# Fitting a nanobody to the helical face of SdhE

How do you grip a surface that is oily in the middle and charged around the edge? That is the problem posed by this site on the FAD assembly factor SdhE from Rhodospirillales. Phenylalanines, a leucine and isoleucines form a hydrophobic patch, bordered by acidic residues, asparagines and arginines. A binder has to cover the patch while satisfying any polar groups it takes away from water.

The target sequence, possibly one domain of the protein: MAESLDIRRKRLKLLSHQRGMLETSLLLRAFAERFLPDLNADGLDRYEAVVDALDNDLMDWIVGKTPPPAHIDPGIIEIIKNIRNET

The starting nanobody (VHH): QVQLVESGGGLVQAGGSLRLSCAASGFTGPLLYTAWYRQAPGKEREWVAAIDVRGGTTKYADSVKGRFTISRDNAKNTVYLQMNSLKPEDTAVYYCYVFSASVYWGQGTQVTVSA

The predicted pose of the binder on its target:
Amino acid sequence: MAESLDIRRKRLKLLSHQRGMLETSLLLRAFAERFLPDLNADGLDRYEAVVDALDNDLMDWIVGKTPPPAHIDPGIIEIIKNIRNET
Amino acid sequence: QVQLVESGGGLVQAGGSLRLSCAASGFTGPLLYTAWYRQAPGKEREWVAAIDVRGGTTKYADSVKGRFTISRDNAKNTVYLQMNSLKPEDTAVYYCYVFSASVYWGQGTQVTVSA
Repeated sequence: MAESLDIRRKRLKLLSHQRGMLETSLLLRAFAERFLPDLNADGLDRYEAVVDALDNDLMDWIVGKTPPPAHIDPGIIEIIKNIRNET
Repeated sequence: QVQLVESGGGLVQAGGSLRLSCAASGFTGPLLYTAWYRQAPGKEREWVAAIDVRGGTTKYADSVKGRFTISRDNAKNTVYLQMNSLKPEDTAVYYCYVFSASVYWGQGTQVTVSA
């Protein structure tokens, strides 16, 4: 069964906070608080792919060491980079 | 239905100018982030310019600073990329990107800069 969008947003917010690396937790928490209320189901699919990434891979994309793979939207990574640069 | 339609690409000599347009229609939510990307043959898609989520702050890749200008006309719901002092290295397919309720990409417009 598919989760409701409300339940899905709450789950993704929780997963955004509960990461093993402090920096990815802070960045994804900020993204989730700022943008998840506005995302439709497809937007949540795009973000969930980022949440499912390993912390080391995610940091490599954010710092520009490697480009994100095809299943990771590069625009979402650029938005996260912008959040990082604000702090 | 959401549509992004790019236009303004073409063939231009080095030192010339082009203006790319991206007409956005069918969006039900706010345009949270708008950007231009480009992809040259055999290379990864790279970010070029953006209007930040704060709706007025523009940012540019180092390779285009001072030559390219991104802007948005809210009345026409259109994003522009003014490209001046074009170089052969700017040759690529240019893509419009919009972050709103989801992520949206245009189909791309070809820019070719001849020596």

Every structure and outcome here is a computed prediction, and none comes from an experiment. Residues are numbered sequentially along each chain, not by an antibody scheme. A script chooses the edits, all in the binder, and each mutant is compared with the parent, the best design so far.

## 1. Phe99Leu

Can I order Phe99Leu without worrying about losing binding?

Result: Yes, binding is predicted to improve. In CDR3, Phe99 lies against the target's Phe31, Phe35, Leu39, Ile76 and Ile79. Leucine keeps Phe35 and Ile79, so lost contacts alone would suggest the opposite outcome. Perhaps the smaller hydrophobic side chain fits the patch with less strain. This mutant becomes the parent.

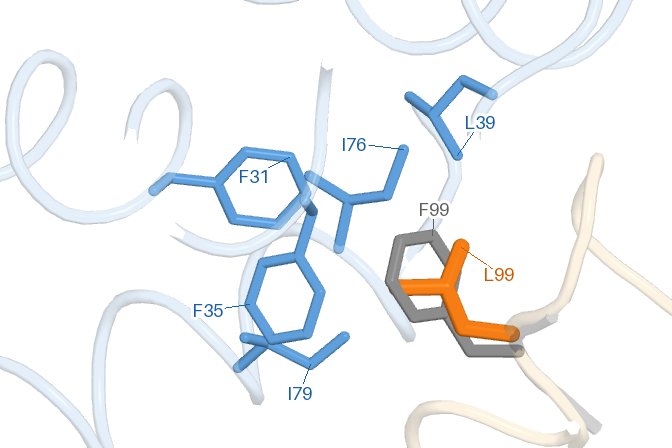
Phe99Leu beside target Phe31, Phe35, Leu39, Ile76 and Ile79, with the old side chain gray, the new one orange and target residues blue. The close-ups each come from a single predicted structure, whose polar contacts are dashed; the text goes by what most predictions agree on, which may be fewer bonds.

## 2. Leu31Pro/Lys59Tyr

Does Leu31Pro/Lys59Tyr bind better or worse than the parent?

Result: Better; predicted binding improves. Position 31 in CDR1 makes no lasting contact either way. In CDR2, Lys59 touches target Asn82 and hydrogen-bonds to its backbone, whereas tyrosine rests on both Asn82 and Glu86 and hydrogen-bonds to Glu86. That may outweigh contacts lost by binder Val103 and Trp105, though this pair cannot assign credit. Both edits carry forward.

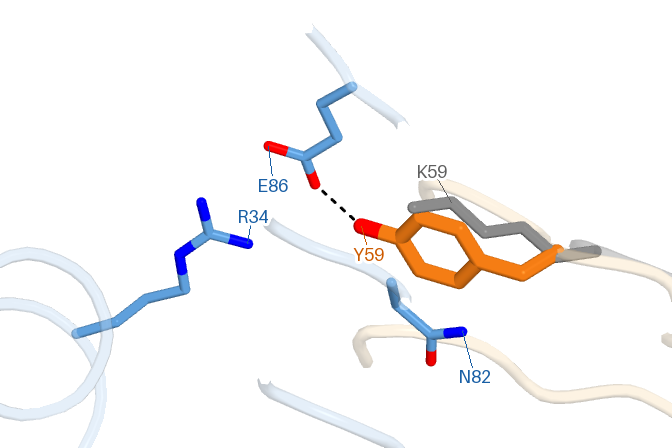
Lys59Tyr with target Arg34, Asn82 and Glu86.

## 3. Ser102Lys

Does Ser102Lys increase binding, decrease it or leave it unchanged?

Result: Predicted binding decreases sharply. CDR3's Ser102 hydrogen-bonds to target Asp42, and lysine replaces that bond with a salt bridge. It sounds attractive, but a long, flexible, charged side chain is costly to pin down, and target Arg46 is nearby. A small polar group probably suits this spot better. Serine stays.

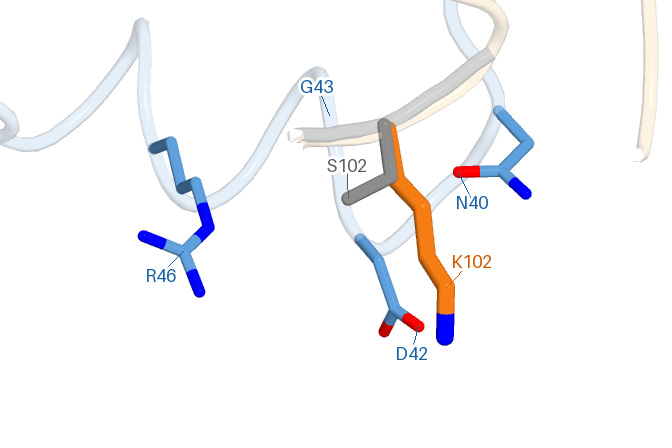
Ser102Lys with target Asn40, Asp42, Gly43 and Arg46.

## 4. Tyr97Ser

True or false: Tyr97Ser would favor binding.

Result: False; it is predicted to disfavor binding strongly. Tyr97 in CDR3 hydrogen-bonds to target Asp73 and lies against Gly75. The mutant has no reliably modelled binding position. Serine keeps a hydroxyl, but probably cannot reach the aspartate or cover the surface that a glycine leaves open.

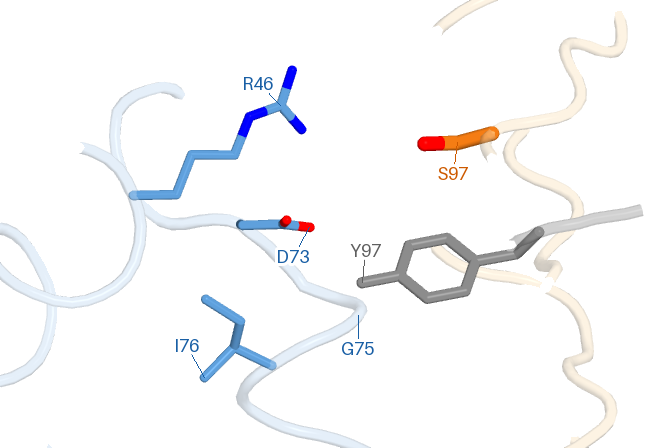
Tyr97Ser with target Arg46, Asp73, Gly75 and Ile76.

## 5. Tyr59Phe/Leu99Gly

Is Tyr59Phe/Leu99Gly a stronger binder?

Result: No, it is predicted to be much weaker, and its placement is uncertain. Phenylalanine lacks the hydroxyl that can bond to target Glu86. Glycine removes the side chain that, in the parent, meets target Phe35, Leu39 and Ile79. Either loss could be responsible.

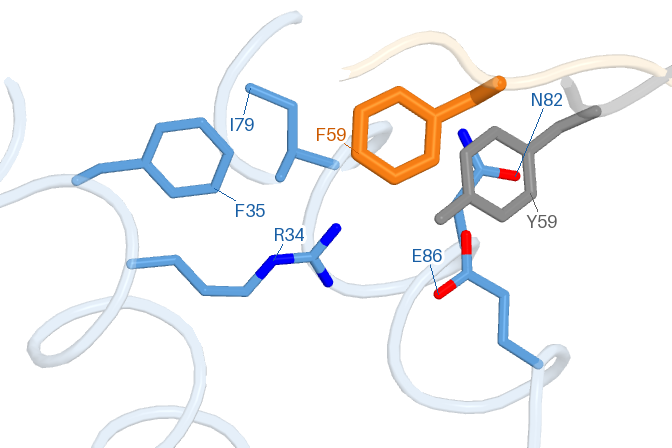
Tyr59Phe with target Arg34, Phe35, Ile79, Asn82 and Glu86.

## 6. Arg54Thr/Ser102Ala

Arg54Thr/Ser102Ala: good idea or bad idea for binding?

Result: Bad idea; predicted binding drops steeply. CDR2's Arg54 only grazes target Arg34, and threonine just brushes Arg34 and Phe35. Ala102 still touches target Asp42 but cannot offer serine's hydroxyl, although binder Val103 gains a backbone hydrogen bond there. The missing hydroxyl may matter, as may removing a positive charge near an acidic surface.

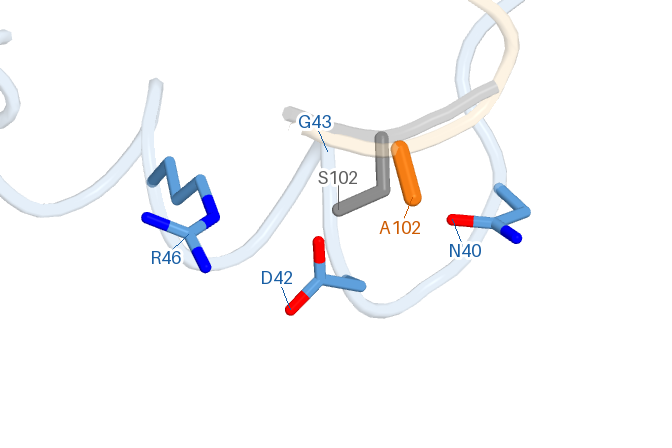
Ser102Ala with target Asn40, Asp42, Gly43 and Arg46.

## 7. Leu32Ile/Ser102Gly

Can I order Leu32Ile/Ser102Gly and expect to keep binding?

Result: No, binding likely drops a long way, and no convincing complex emerges. CDR1's Leu32 sits against target Phe35 and Asp38, where isoleucine's branching near the backbone may fit poorly. Gly102 removes the hydroxyl facing target Asp42 and could loosen CDR3. Their effects cannot be separated.

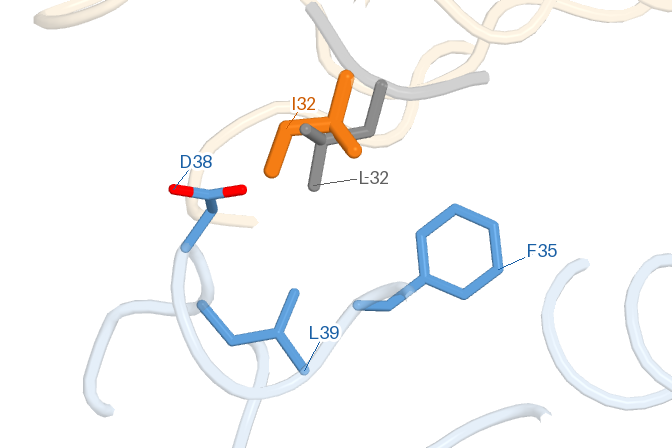
Leu32Ile with target Phe35, Asp38 and Leu39.

## 8. Leu32Glu/Ala101Gly

Would Leu32Glu/Ala101Gly bind better or worse than the parent?

Result: Much worse, by prediction. Glu32 still touches target Phe35 but brings a negative charge close to Asp38, a plausible source of repulsion. In CDR3, Gly101 keeps the backbone-to-backbone hydrogen bond with target Asn40 but loses alanine's packing against it. Both edits could contribute.

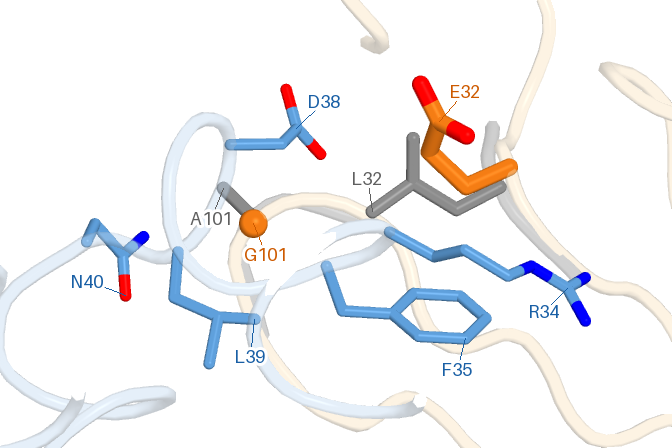
Ala101Gly and Leu32Glu with target Arg34, Phe35, Asp38, Leu39 and Asn40.

## 9. Pro30Gly

Is binding increased, decreased or unchanged by Pro30Gly?

Result: Essentially unchanged in the prediction. CDR1's Pro30 leans on target Asp38, and glycine gives that up. Elsewhere, binder Tyr33 gains contact with target Phe35, Leu99 with Phe31, and Tyr97 hydrogen-bonds to the backbone of Ile76. Either these compensate or the proline contact matters little. The parent keeps proline.

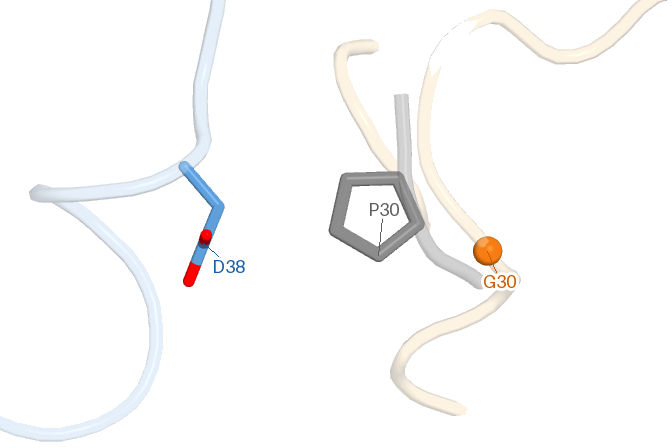
Pro30Gly with target Asp38.

## 10. Tyr33Met/Tyr59Arg

True or false: Tyr33Met/Tyr59Arg would favor binding.

Result: False; predicted binding falls heavily. CDR1's Tyr33 touches target Ile79 and hydrogen-bonds to Asn82, while methionine keeps only the Ile79 contact. Arg59 bonds to Asn82 but leaves Glu86, despite their opposite charges. Binder Asp52 also loses its salt bridge to target Arg34. Leaving Glu86 is a plausible cost, but it is not isolated here.

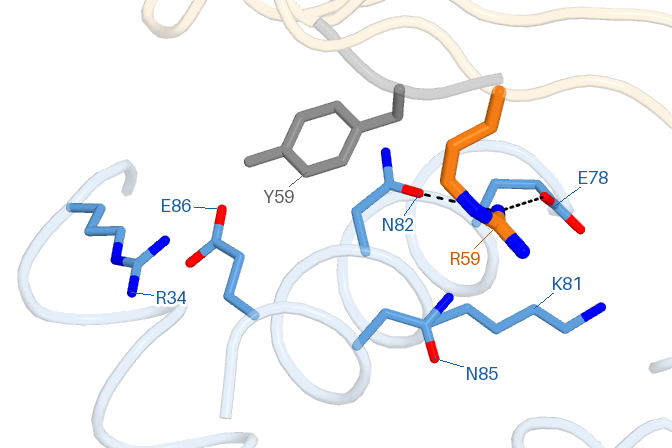
Tyr59Arg with target Arg34, Glu78, Lys81, Asn82, Asn85 and Glu86.

## 11. Tyr59Lys

Is the Tyr59Lys mutant a stronger binder?

Result: No, it is modelled as far weaker. Lysine still touches target Asn82 but loses both the packing and the hydrogen bond at Glu86. Contacts regained by binder Ser102, Val103 and Trp105 do not rescue it. This reversal isolates position 59, supporting tyrosine as a source of mutant 2's gain. A rigid ring may present its polar tip better than a flexible chain can.

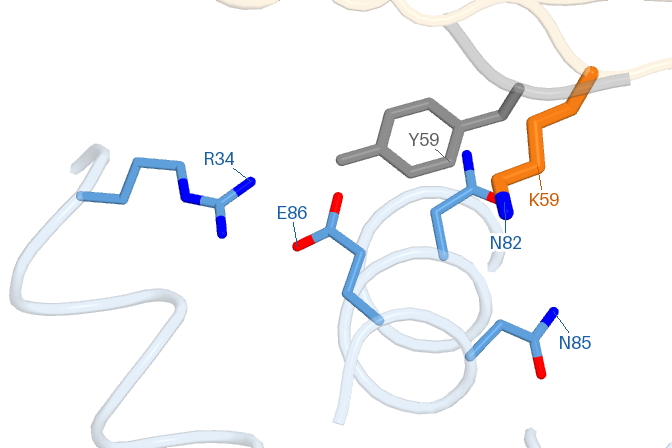
Tyr59Lys with target Arg34, Asn82, Asn85 and Glu86.

## 12. Tyr33Asn/Val103Arg

Is Tyr33Asn/Val103Arg a good or bad idea for binding?

Result: Bad idea; expected affinity plunges, with no dependable binding position. Asparagine is a polar substitute for the ring covering target Ile79. CDR3's Val103 nestles against target Arg46 and Asp73, so an arginine there might attract the aspartate but also crowd and repel Arg46. These explanations remain guesses.

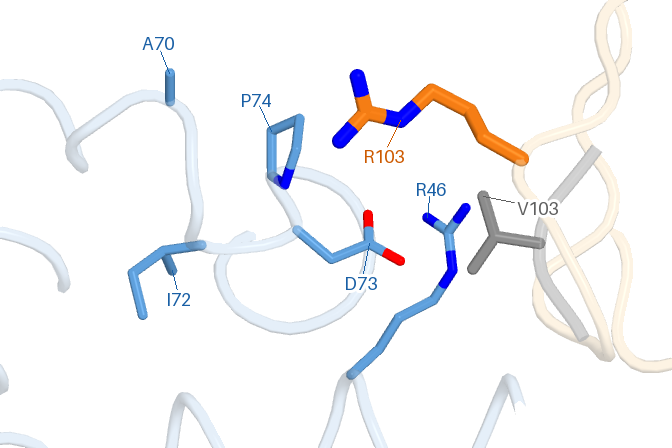
Val103Arg with target Arg46, Ala70, Ile72, Asp73 and Pro74.

## 13. Leu32Tyr/Val103Glu

Can I order Leu32Tyr/Val103Glu without risking binding?

Result: No, a large drop is predicted, and the complex is too uncertain to read new contacts from. Tyrosine may be too bulky for leucine's place against target Phe35 and Asp38. Glu103 faces the mirror image of arginine's problem: it could pair with target Arg46 but repel Asp73.

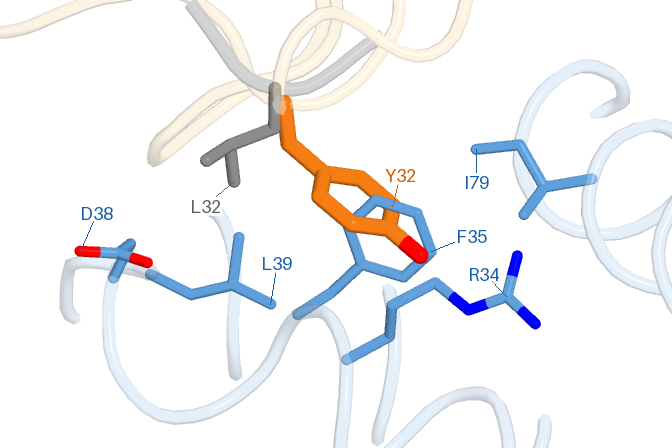
Leu32Tyr, laid onto the parent's pose, with target Arg34, Phe35, Asp38, Leu39 and Ile79.

## 14. Leu99Glu

Does Leu99Glu bind better or worse than the parent?

Result: Far worse in the prediction, with no settled binding position. Leu99 lies among target Phe35, Leu39 and Ile79. Glutamate would have to shed water to enter this oily patch, whose side chains offer its charge no partner. That cost probably explains the drop.

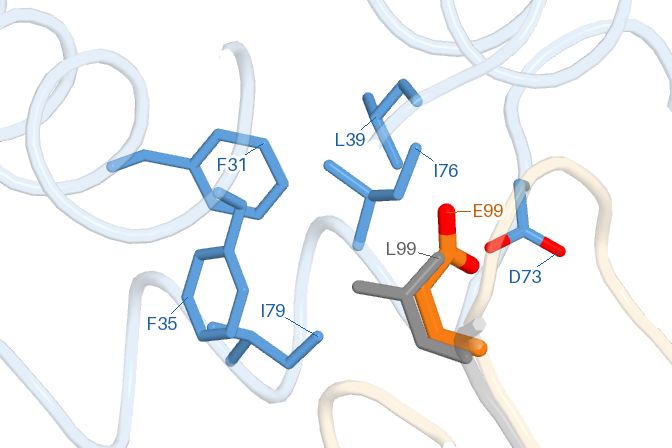
Leu99Glu, laid onto the parent's pose, with target Phe31, Phe35, Leu39, Asp73, Ile76 and Ile79.

## 15. Tyr33Val/Gly55Thr

Does Tyr33Val/Gly55Thr increase binding, decrease it or leave it unchanged?

Result: Predicted binding increases. Val33 gives up tyrosine's hydrogen bond to target Asn82 but touches Phe35 as well as Ile79. Position 55 in CDR2 makes no persistent contact before or after. Binder Trp47 now meets target Asn82, Leu99 reaches Phe31, and Ser102 hydrogen-bonds to Arg46, although Asp52 loses its salt bridge to Arg34.

Compact valine may let the surfaces settle together, but threonine could also help by shaping its loop. Both edits join the parent.

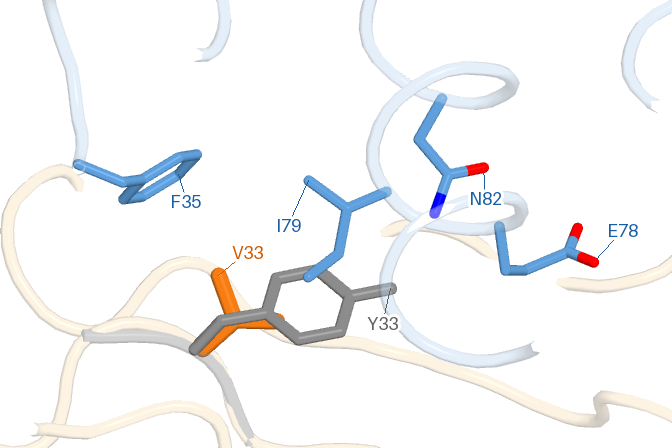
Tyr33Val with target Phe35, Glu78, Ile79 and Asn82.

## 16. Tyr59Ser/Tyr97Ser

True or false: Tyr59Ser/Tyr97Ser would favor binding.

Result: False; it is predicted to disfavor binding greatly. Ser59 only skims target Asn82 and loses Glu86, while Ser97 loses Asp73 and Gly75. Binder Val33 leaves target Ile79, and framework residues Tyr37 and Glu44 find new contacts, suggesting that the nanobody shifts. Hydroxyls apparently need the reach and surface of the rings.

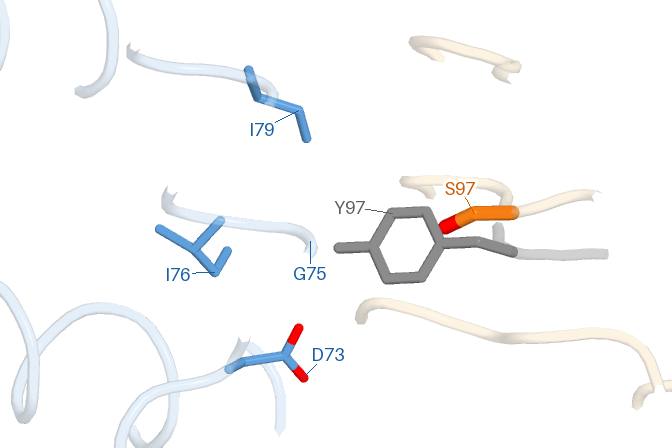
Tyr97Ser with target Asp73, Gly75, Ile76 and Ile79.

## 17. Tyr59Ile/Val103Ala

Is Tyr59Ile/Val103Ala a stronger binder?

Result: No, it is computed to be much weaker. Ile59 keeps target Asn82 but loses Glu86. Ala103 keeps target Arg46 but loses valine's contacts with Asp73 and Ile76, and binder Tyr97 no longer hydrogen-bonds to Asp73. Both smaller side chains probably leave the interface underfilled.

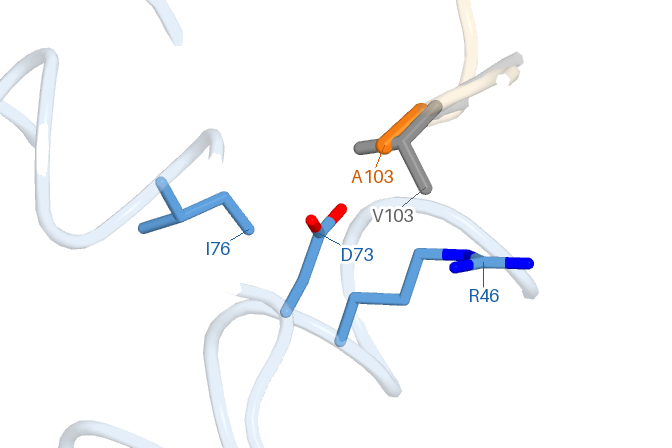
Val103Ala with target Arg46, Asp73 and Ile76.

## 18. Tyr97Arg/Ser100Val

Tyr97Arg/Ser100Val: good idea or bad idea for binding?

Result: Bad idea; predicted binding falls sharply, and the mutant cannot be placed with confidence. Arginine could in principle pair with target Asp73, but may not reproduce the ring's fit over Gly75. CDR3's Ser100 only brushes target Asp38 and Leu39, yet valine there could distort the loop. Neither edit can be blamed alone.

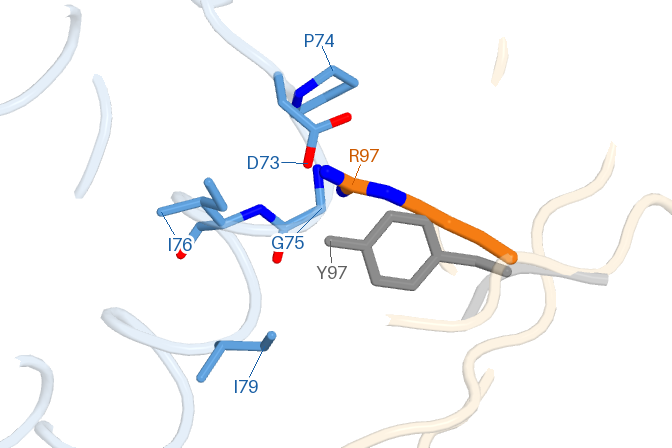
Tyr97Arg, laid onto the parent's pose, with target Asp73, Pro74, Gly75, Ile76 and Ile79.

## What this target wants

The best design is mutant 15, carrying Leu31Pro/Tyr33Val/Gly55Thr/Lys59Tyr/Phe99Leu. It is predicted to bind far better than the starting nanobody, with a confidently modelled interface.

Its sequence: QVQLVESGGGLVQAGGSLRLSCAASGFTGPPLVTAWYRQAPGKEREWVAAIDVRTGTTYYADSVKGRFTISRDNAKNTVYLQMNSLKPEDTAVYYCYVLSASVYWGQGTQVTVSA

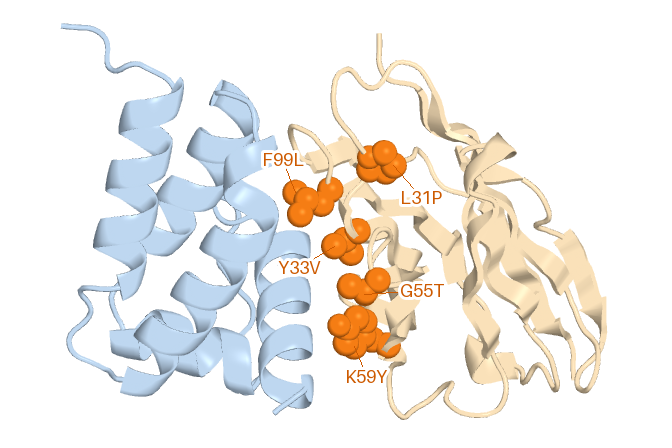
The final complex, with the target pale blue, the binder pale orange and side chains that differ from the start as orange spheres.

At the center, the predictions favor modestly sized hydrophobic side chains. Binder Leu32, Val33 and Leu99 together cover target Phe31, Phe35 and Ile79, while Val103 fits against Arg46, Asp73 and Ile76. The evidence is firmest for Leu99, since the other positions change only alongside a second edit.

Around the edge, they favor neutral hydrogen-bond donors of the right length: binder Tyr59 for target Glu86, Tyr97 for Asp73 and Ser102 for Asp42. In support, binder Ala101 bonds through its backbone to target Asn40, Arg54 forms a salt bridge with Asp38, and framework Trp47 and Trp105 meet Glu78 and Asp73 respectively. Position 30 tolerates glycine.

The predictions argue against putting charge into the oily patch, shortening the tyrosines at 59 and 97, or assuming that an acidic neighbor calls for lysine or arginine. At this site, shape and a well-placed hydroxyl appear to count for more than added charge.